Nanobody variants against an Oscillospiraceae DRTGG domain-containing protein

Target, the DRTGG domain-containing protein or one domain of it: MKRGAFEMQIGEMAQTCGWKLLAGEKGTGNEVDGCYVGDLLSWVMARAQAGNVWLTVMGNVNAVAVATLTEVSAIVLTESAALDAEAAVKAEQQGIPVYTCAENTYETAVQVYEKLGQ

Starting nanobody: EVQLVESGGGLVQPGGSLRLSCAASGFTSGYQVESWVRQAPGKGLEWIGRIADEGFIKYNPSLKSLVTISRDNSKNTLYLQMNSLRAEDTATYYCAKYVAEGWGSPHETVTVYWGQGTTVTVSS

The site is largely helical. One side runs from target Leu41 through Met45 and Arg47 into a loop, and the other includes target Asn62, Leu69 and Thr70. The nanobody meets it with its three binding loops, CDR1, CDR2 and CDR3, and with framework Trp47. Residues are numbered sequentially along each chain, not by an antibody scheme.

All structures and binding effects here are computed, not measured in a laboratory. Each variant mutates the nanobody and is compared with the baseline, the best design so far.

1. In CDR3, Tyr98 touches target Leu69, while Val110 rests against target Asn62 and forms a backbone hydrogen bond with it. What does Tyr98→Trp + Val110→Tyr do? It is predicted to weaken binding greatly, and the starting design stays the baseline. The nanobody can no longer be placed reliably. Two larger side chains may crowd the interface, though neither can be blamed alone.

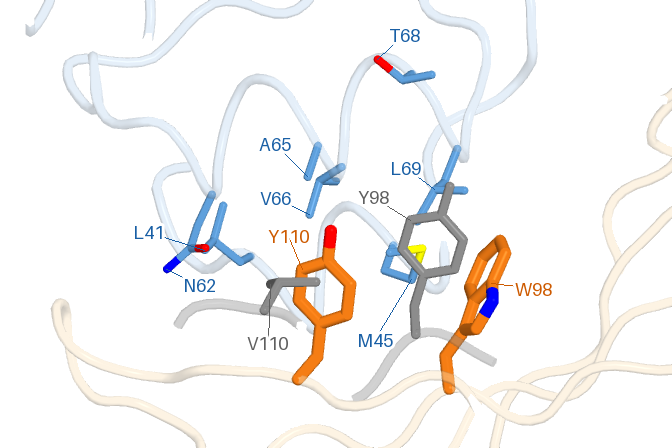
Tyr98→Trp + Val110→Tyr near target Asn62, Ala65 and Leu69, with old side chains in gray, new ones in orange and target residues in blue. In every panel, a dashed line is a polar contact in that particular model; a bond that most other predictions lack is treated as absent in the text.

2. Glu108 in CDR3 lies against target Leu41 and Ser42, hydrogen bonding to both backbones and to the serine side chain, while its own backbone bonds to target Asn62. How does Glu108→Leu fare? It brings a large predicted gain and becomes the baseline. The nanobody adopts a different pose, with Leu108 against target Val61 and Ala65 and its backbone bonded to target Lys90. Leucine is probably easier to bury than a charged group, but the rearrangement makes a single cause hard to assign.

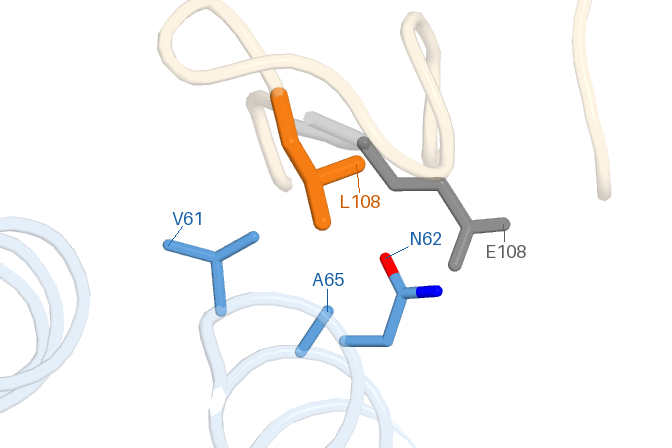
Glu108→Leu near target Val61, Asn62 and Ala65, with the old binder laid onto the new pose.

3. In this pose, Phe56 in CDR2 touches target Ala46, and Trp103 in CDR3 covers target Asn62, Ala65, Val66 and Leu69. Where does Phe56→Ile + Trp103→Glu rank? It ranks higher, and both mutations are carried forward. The pose shifts, and Ile56 meets target Ala46 and Arg47. Glu103 sits against target Leu40, Leu41 and Ser42, making the hydrogen bonds to the latter two that Glu108 made at the start. Backbone NH groups at the beginning of a helix often welcome a carboxylate, which may help here, although the two mutations are not tested separately.

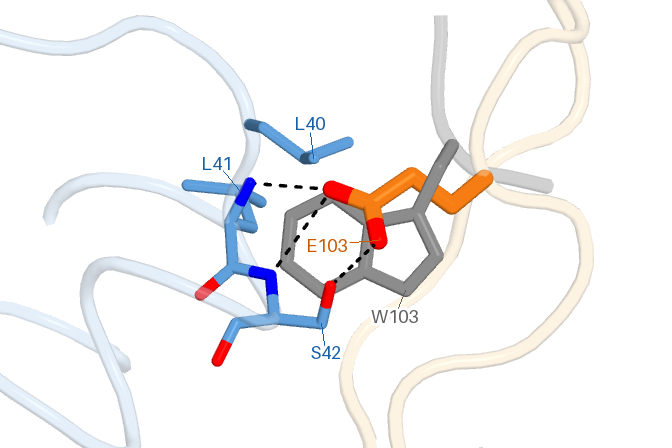
Trp103→Glu near target Leu40, Leu41 and Ser42, with the old binder laid onto the new pose.

4. With Glu103 now hydrogen bonded to target Leu41 and Ser42, what follows from Glu103→Thr? Predicted affinity falls sharply, so glutamate stays. No dependable bound arrangement emerges. Threonine can form hydrogen bonds, but it is short and uncharged, and probably cannot stand in for the carboxylate.

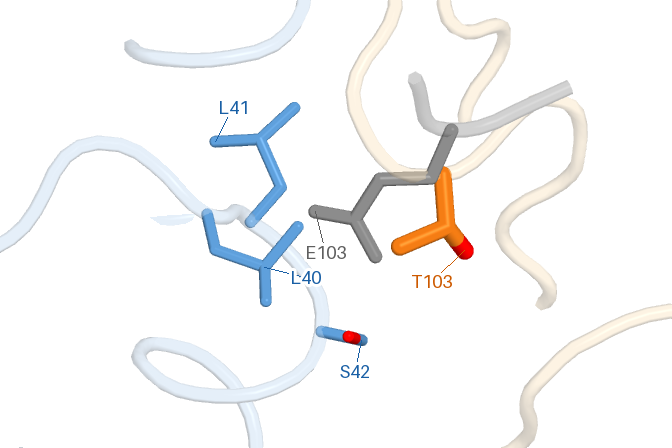
Glu103→Thr beside target Leu40, Leu41 and Ser42.

5. Ala100 in CDR3 touches target Met45. What is the effect of Ala100→Leu? The variant is predicted to bind more tightly and becomes the baseline. Leu100 keeps the methionine contact and also reaches target Leu41 and Ser42. Glu103 no longer presses against target Leu41 but retains its hydrogen bonds. The larger nonpolar side chain likely fills space that alanine leaves open.

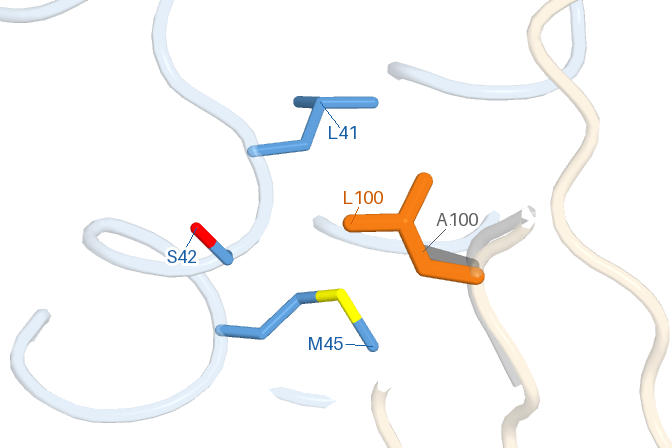
Ala100→Leu beside target Leu41, Ser42 and Met45.

6. Glu103 rests on target Leu40 and Ser42 and hydrogen bonds to target Leu41 and Ser42. How does Glu103→Asp compare? It ranks far lower and is set aside. Asp103 makes no lasting contact with the target. The charge is the same but the side chain is one carbon shorter, which suggests that reach matters here.

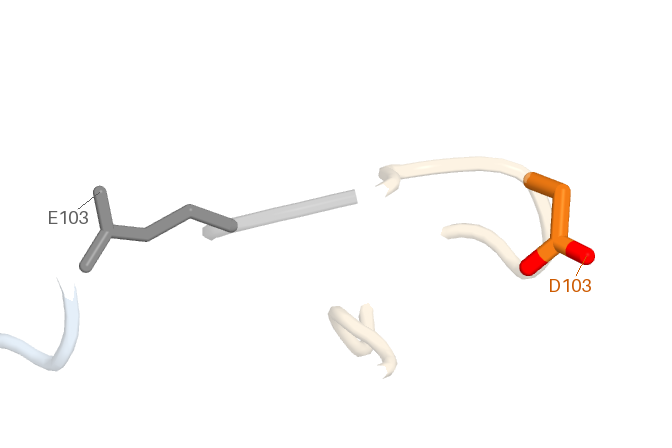
Glu103→Asp, with the old binder laid onto the new pose and no target residue close enough to be drawn.

7. Val110 lies against target Asn62 and Ala65, with its backbone bonded to the asparagine. What happens with Val110→Ser? The result is a large predicted loss, and valine stays. Ser110 keeps the backbone bond and adds a side-chain hydrogen bond to target Asn62, but the packing is gone. The extra polar contact apparently cannot repay the loss of nonpolar surface.

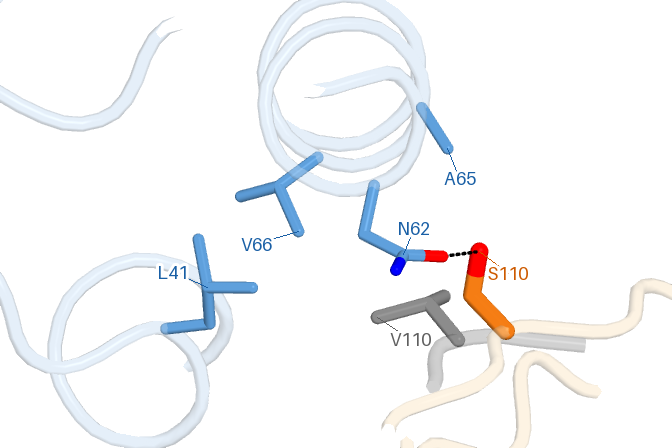
Val110→Ser among target Leu41, Asn62, Ala65 and Val66.

8. Leu108 now touches target Leu41 and Asn62 and bonds to the latter through its backbone. What does Leu108→Val change? Predicted affinity is about the same, and the baseline keeps leucine. Val108 holds the backbone bond without the side-chain contacts, so those contacts seem to contribute little. The earlier gain at this position may owe more to removing glutamate than to leucine's exact shape.

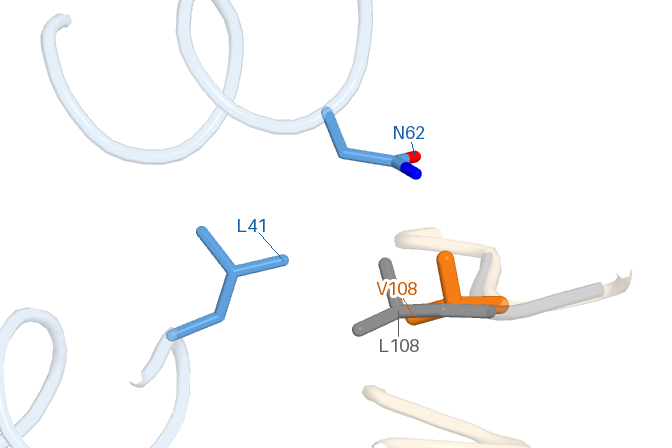
Leu108→Val beside target Leu41 and Asn62.

9. Leu100 sits among target Leu41, Ser42 and Met45. How does the interface respond to Leu100→Lys? The variant is predicted to bind far more weakly and is dropped. Its placement on the target is uncertain. Lysine is long enough to fill the space, but it would probably bury a charge between nonpolar side chains.

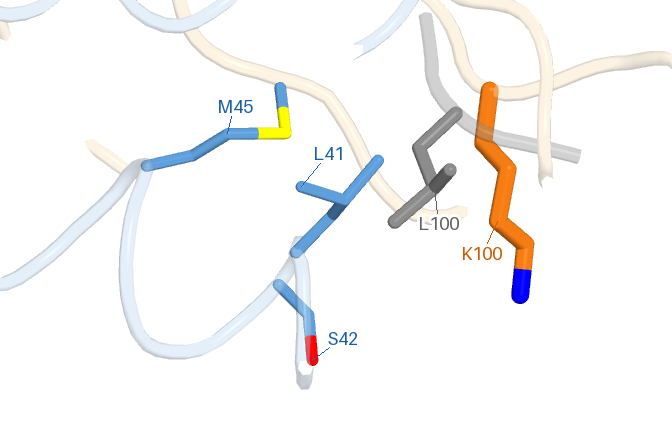
Leu100→Lys near target Leu41, Ser42 and Met45, with the variant laid onto the earlier design's pose.

10. Lys58 in CDR2 runs along target Arg47 and Gln49, and Tyr98 touches target Ala65 and Leu69. What comes of Lys58→Tyr + Tyr98→Trp? The pair ranks lower, and neither mutation is kept. Both positions hold their contacts, Tyr58 adds a hydrogen bond to target Gln49, and Trp98 also reaches target Thr68. However, binder Ile56 loses touch with target Ala46. The larger rings may disturb the fit nearby, but the contacts do not clearly explain the loss.

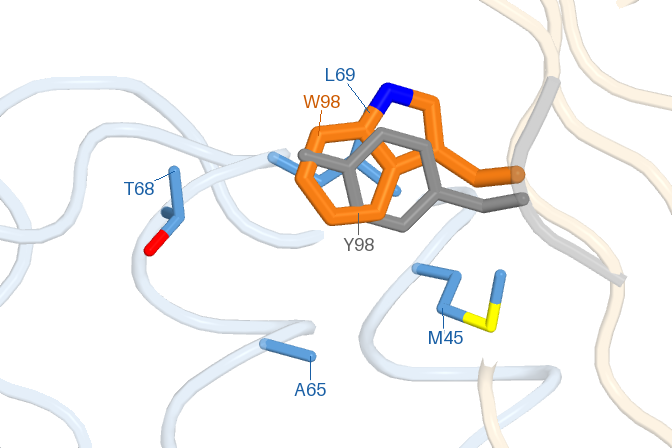
Tyr98→Trp among target Met45, Ala65, Thr68 and Leu69.

11. Given Val110's contacts with target Asn62 and Ala65, what does Val110→Trp do? Predicted affinity falls steeply, leaving the baseline unchanged. Trp110 spreads over target Met45, Ala65, Val66 and Leu69, but the backbone bond to target Asn62 disappears, and binder Trp47 parts from target Ala50. The bulky ring likely pushes the loop out of position.

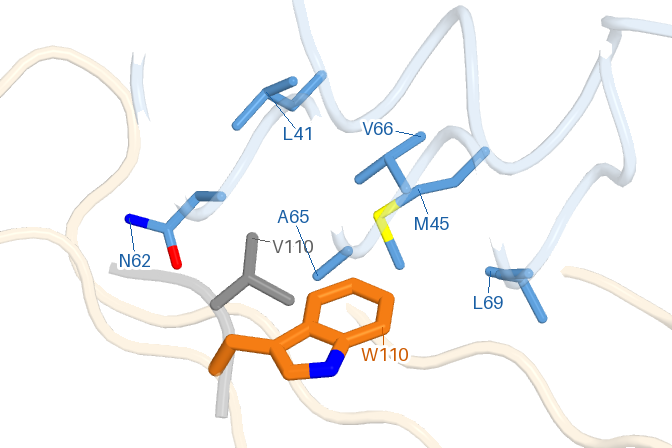
Val110→Trp among target Met45, Asn62, Ala65, Val66 and Leu69.

12. Arg50 in CDR2 hydrogen bonds to the backbone of target Met45, Ala46 and Ala48 and leans on target Leu69 and Thr70. Where does Arg50→Tyr rank? It ranks much lower, so arginine stays. Tyr50 preserves the packing but bonds only to the backbone of target Met45. Arginine can donate hydrogen bonds to several carbonyls at the end of a helix, a role that a single hydroxyl probably cannot fill.

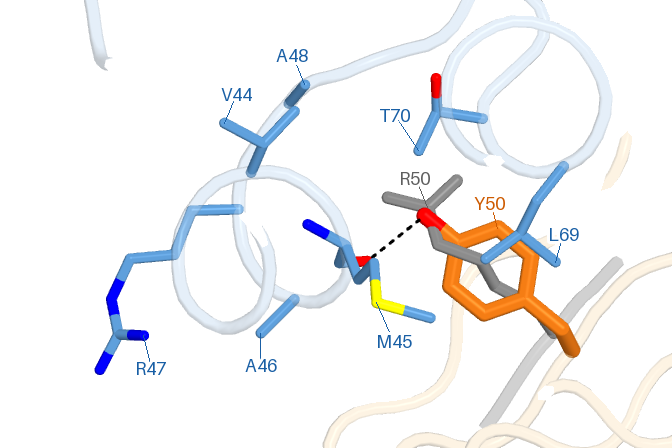
Arg50→Tyr among target Met45, Ala46, Ala48, Leu69 and Thr70.

13. Glu54 in CDR2 forms a salt bridge with target Arg47. How does Glu54→Asp fare? Predicted binding is essentially unchanged, and the baseline keeps glutamate. Asp54 forms the same bridge, though binder Tyr31 loses contact with target Met45. The flexible arginine can presumably adjust to a shorter partner.

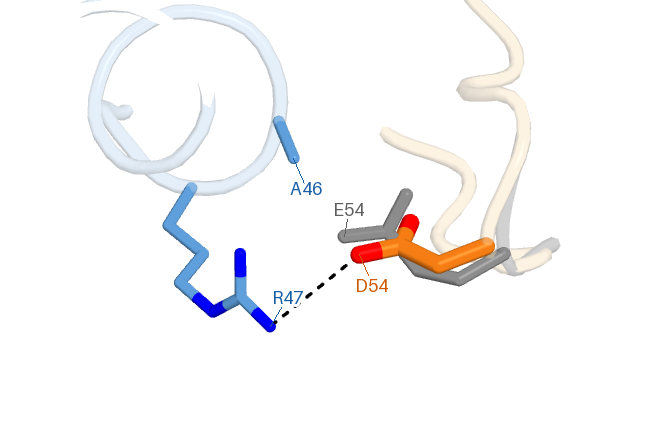
Glu54→Asp beside target Ala46 and Arg47.

14. Glu103 bonds to the backbone of target Leu41 and Ser42 and to the serine hydroxyl. What is the effect of Glu103→Tyr? It is predicted to weaken binding greatly and is not kept. The complex has no well-defined arrangement. Tyrosine offers length and a hydroxyl, but its bulky, neutral ring seems a poor substitute for a carboxylate.

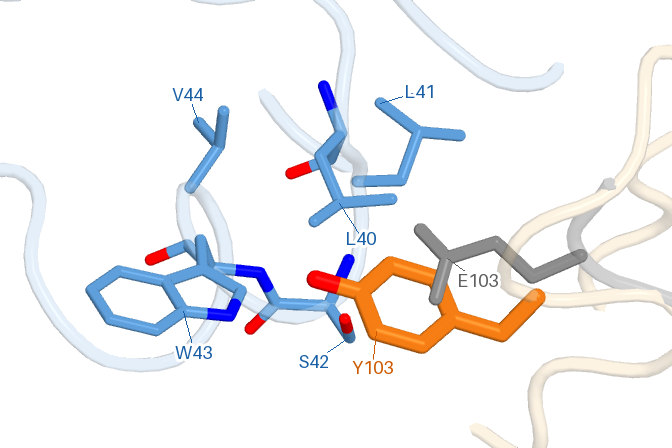
Glu103→Tyr near target Leu40 through Val44, with the variant laid onto the earlier design's pose.

15. Arg50 bonds to the backbone of target Met45, Ala46 and Ala48, while Leu100 touches target Leu41, Ser42 and Met45. What happens with Arg50→Tyr + Leu100→Trp? The predicted loss is large, and the baseline stands. No trustworthy pose is found. Arg50→Tyr alone already ranks far lower, so this variant says little about tryptophan at position 100.

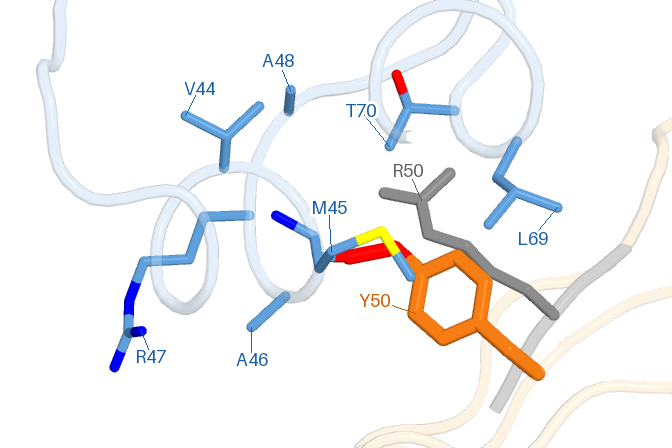
Arg50→Tyr in the paired variant, near target Met45, Ala46, Ala48 and Leu69.

16. Tyr31 in CDR1 lies across target Ser42 and Met45. How does Tyr31→Val compare? It is predicted to bind more weakly, and tyrosine stays. Val31 still touches the serine but misses the methionine, suggesting that the ring's reach helps cover this nonpolar part of the target.

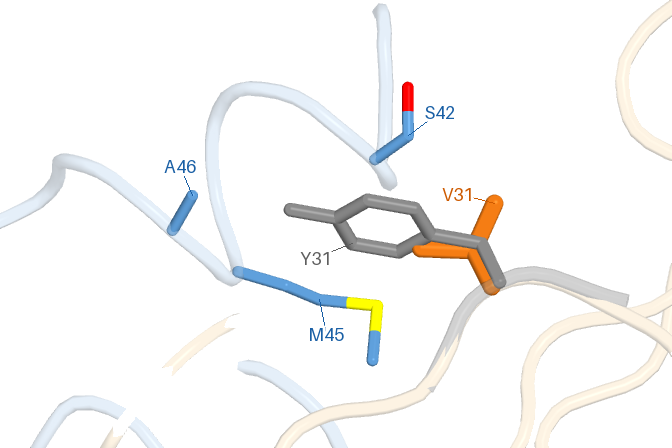
Tyr31→Val beside target Ser42, Met45 and Ala46.

17. Leu100 contacts target Leu41, Ser42 and Met45, and Glu103 hydrogen bonds to the first two. What follows from Leu100→Val + Glu103→Lys? The variant ranks far lower and is discarded. It cannot be positioned with confidence. Valine may underfill the space, and lysine cannot accept the hydrogen bonds that glutamate does, but their shares of the loss are unknown.

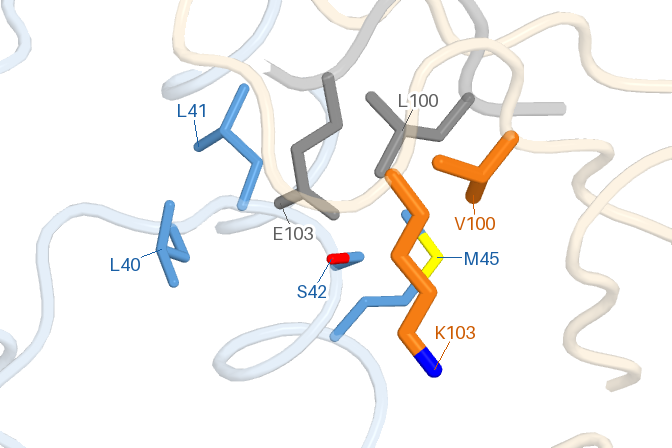
Leu100→Val + Glu103→Lys near target Leu40, Leu41, Ser42 and Met45.

18. Glu103 touches target Leu40 alongside its bonds to target Leu41 and Ser42. What does Glu103→Val do? Predicted affinity falls sharply, and glutamate remains. No reliable binding mode appears, probably because valine has neither the reach nor the polar group to engage the target backbone.

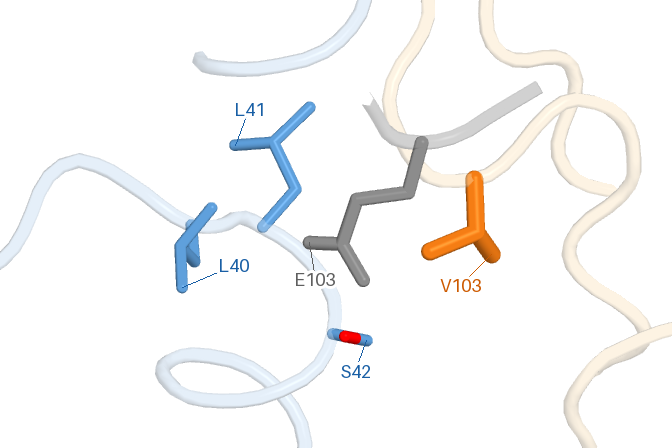
Glu103→Val beside target Leu40, Leu41 and Ser42.

The best design overall is variant 5, which carries Phe56→Ile + Ala100→Leu + Trp103→Glu + Glu108→Leu. It ranks far higher than the start, and its interface is predicted with confidence.

Final nanobody: EVQLVESGGGLVQPGGSLRLSCAASGFTSGYQVESWVRQAPGKGLEWIGRIADEGIIKYNPSLKSLVTISRDNSKNTLYLQMNSLRAEDTATYYCAKYVLEGEGSPHLTVTVYWGQGTTVTVSS

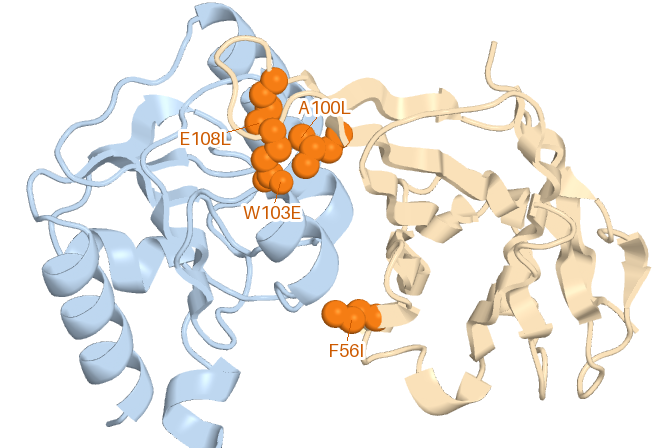
The whole final complex, with the target in pale blue, the binder in pale orange and the side chains that differ from the start as orange spheres.

The predictions favor a binder that grips the target backbone at both ends of a short helix. Binder Glu103 meets target Leu41 and Ser42 at one end, where both charge and length appear necessary, and binder Arg50 meets target Met45, Ala46 and Ala48 at the other. Between them, binder Leu100 and Tyr31 supply side chains large enough to cover target Ser42 and Met45. A compact, nonpolar valine suits binder position 110, fitting against target Ala65 while keeping the backbone bond to target Asn62.

There is more freedom at binder position 108, where leucine and valine rank alike and leucine far outranks glutamate, and at position 54, where either acid pairs with target Arg47. The predictions argue against replacing binder Glu103 or Arg50, putting a positive charge at 100, shrinking Tyr31, or making 110 either small and polar or bulky, even when the change adds contacts.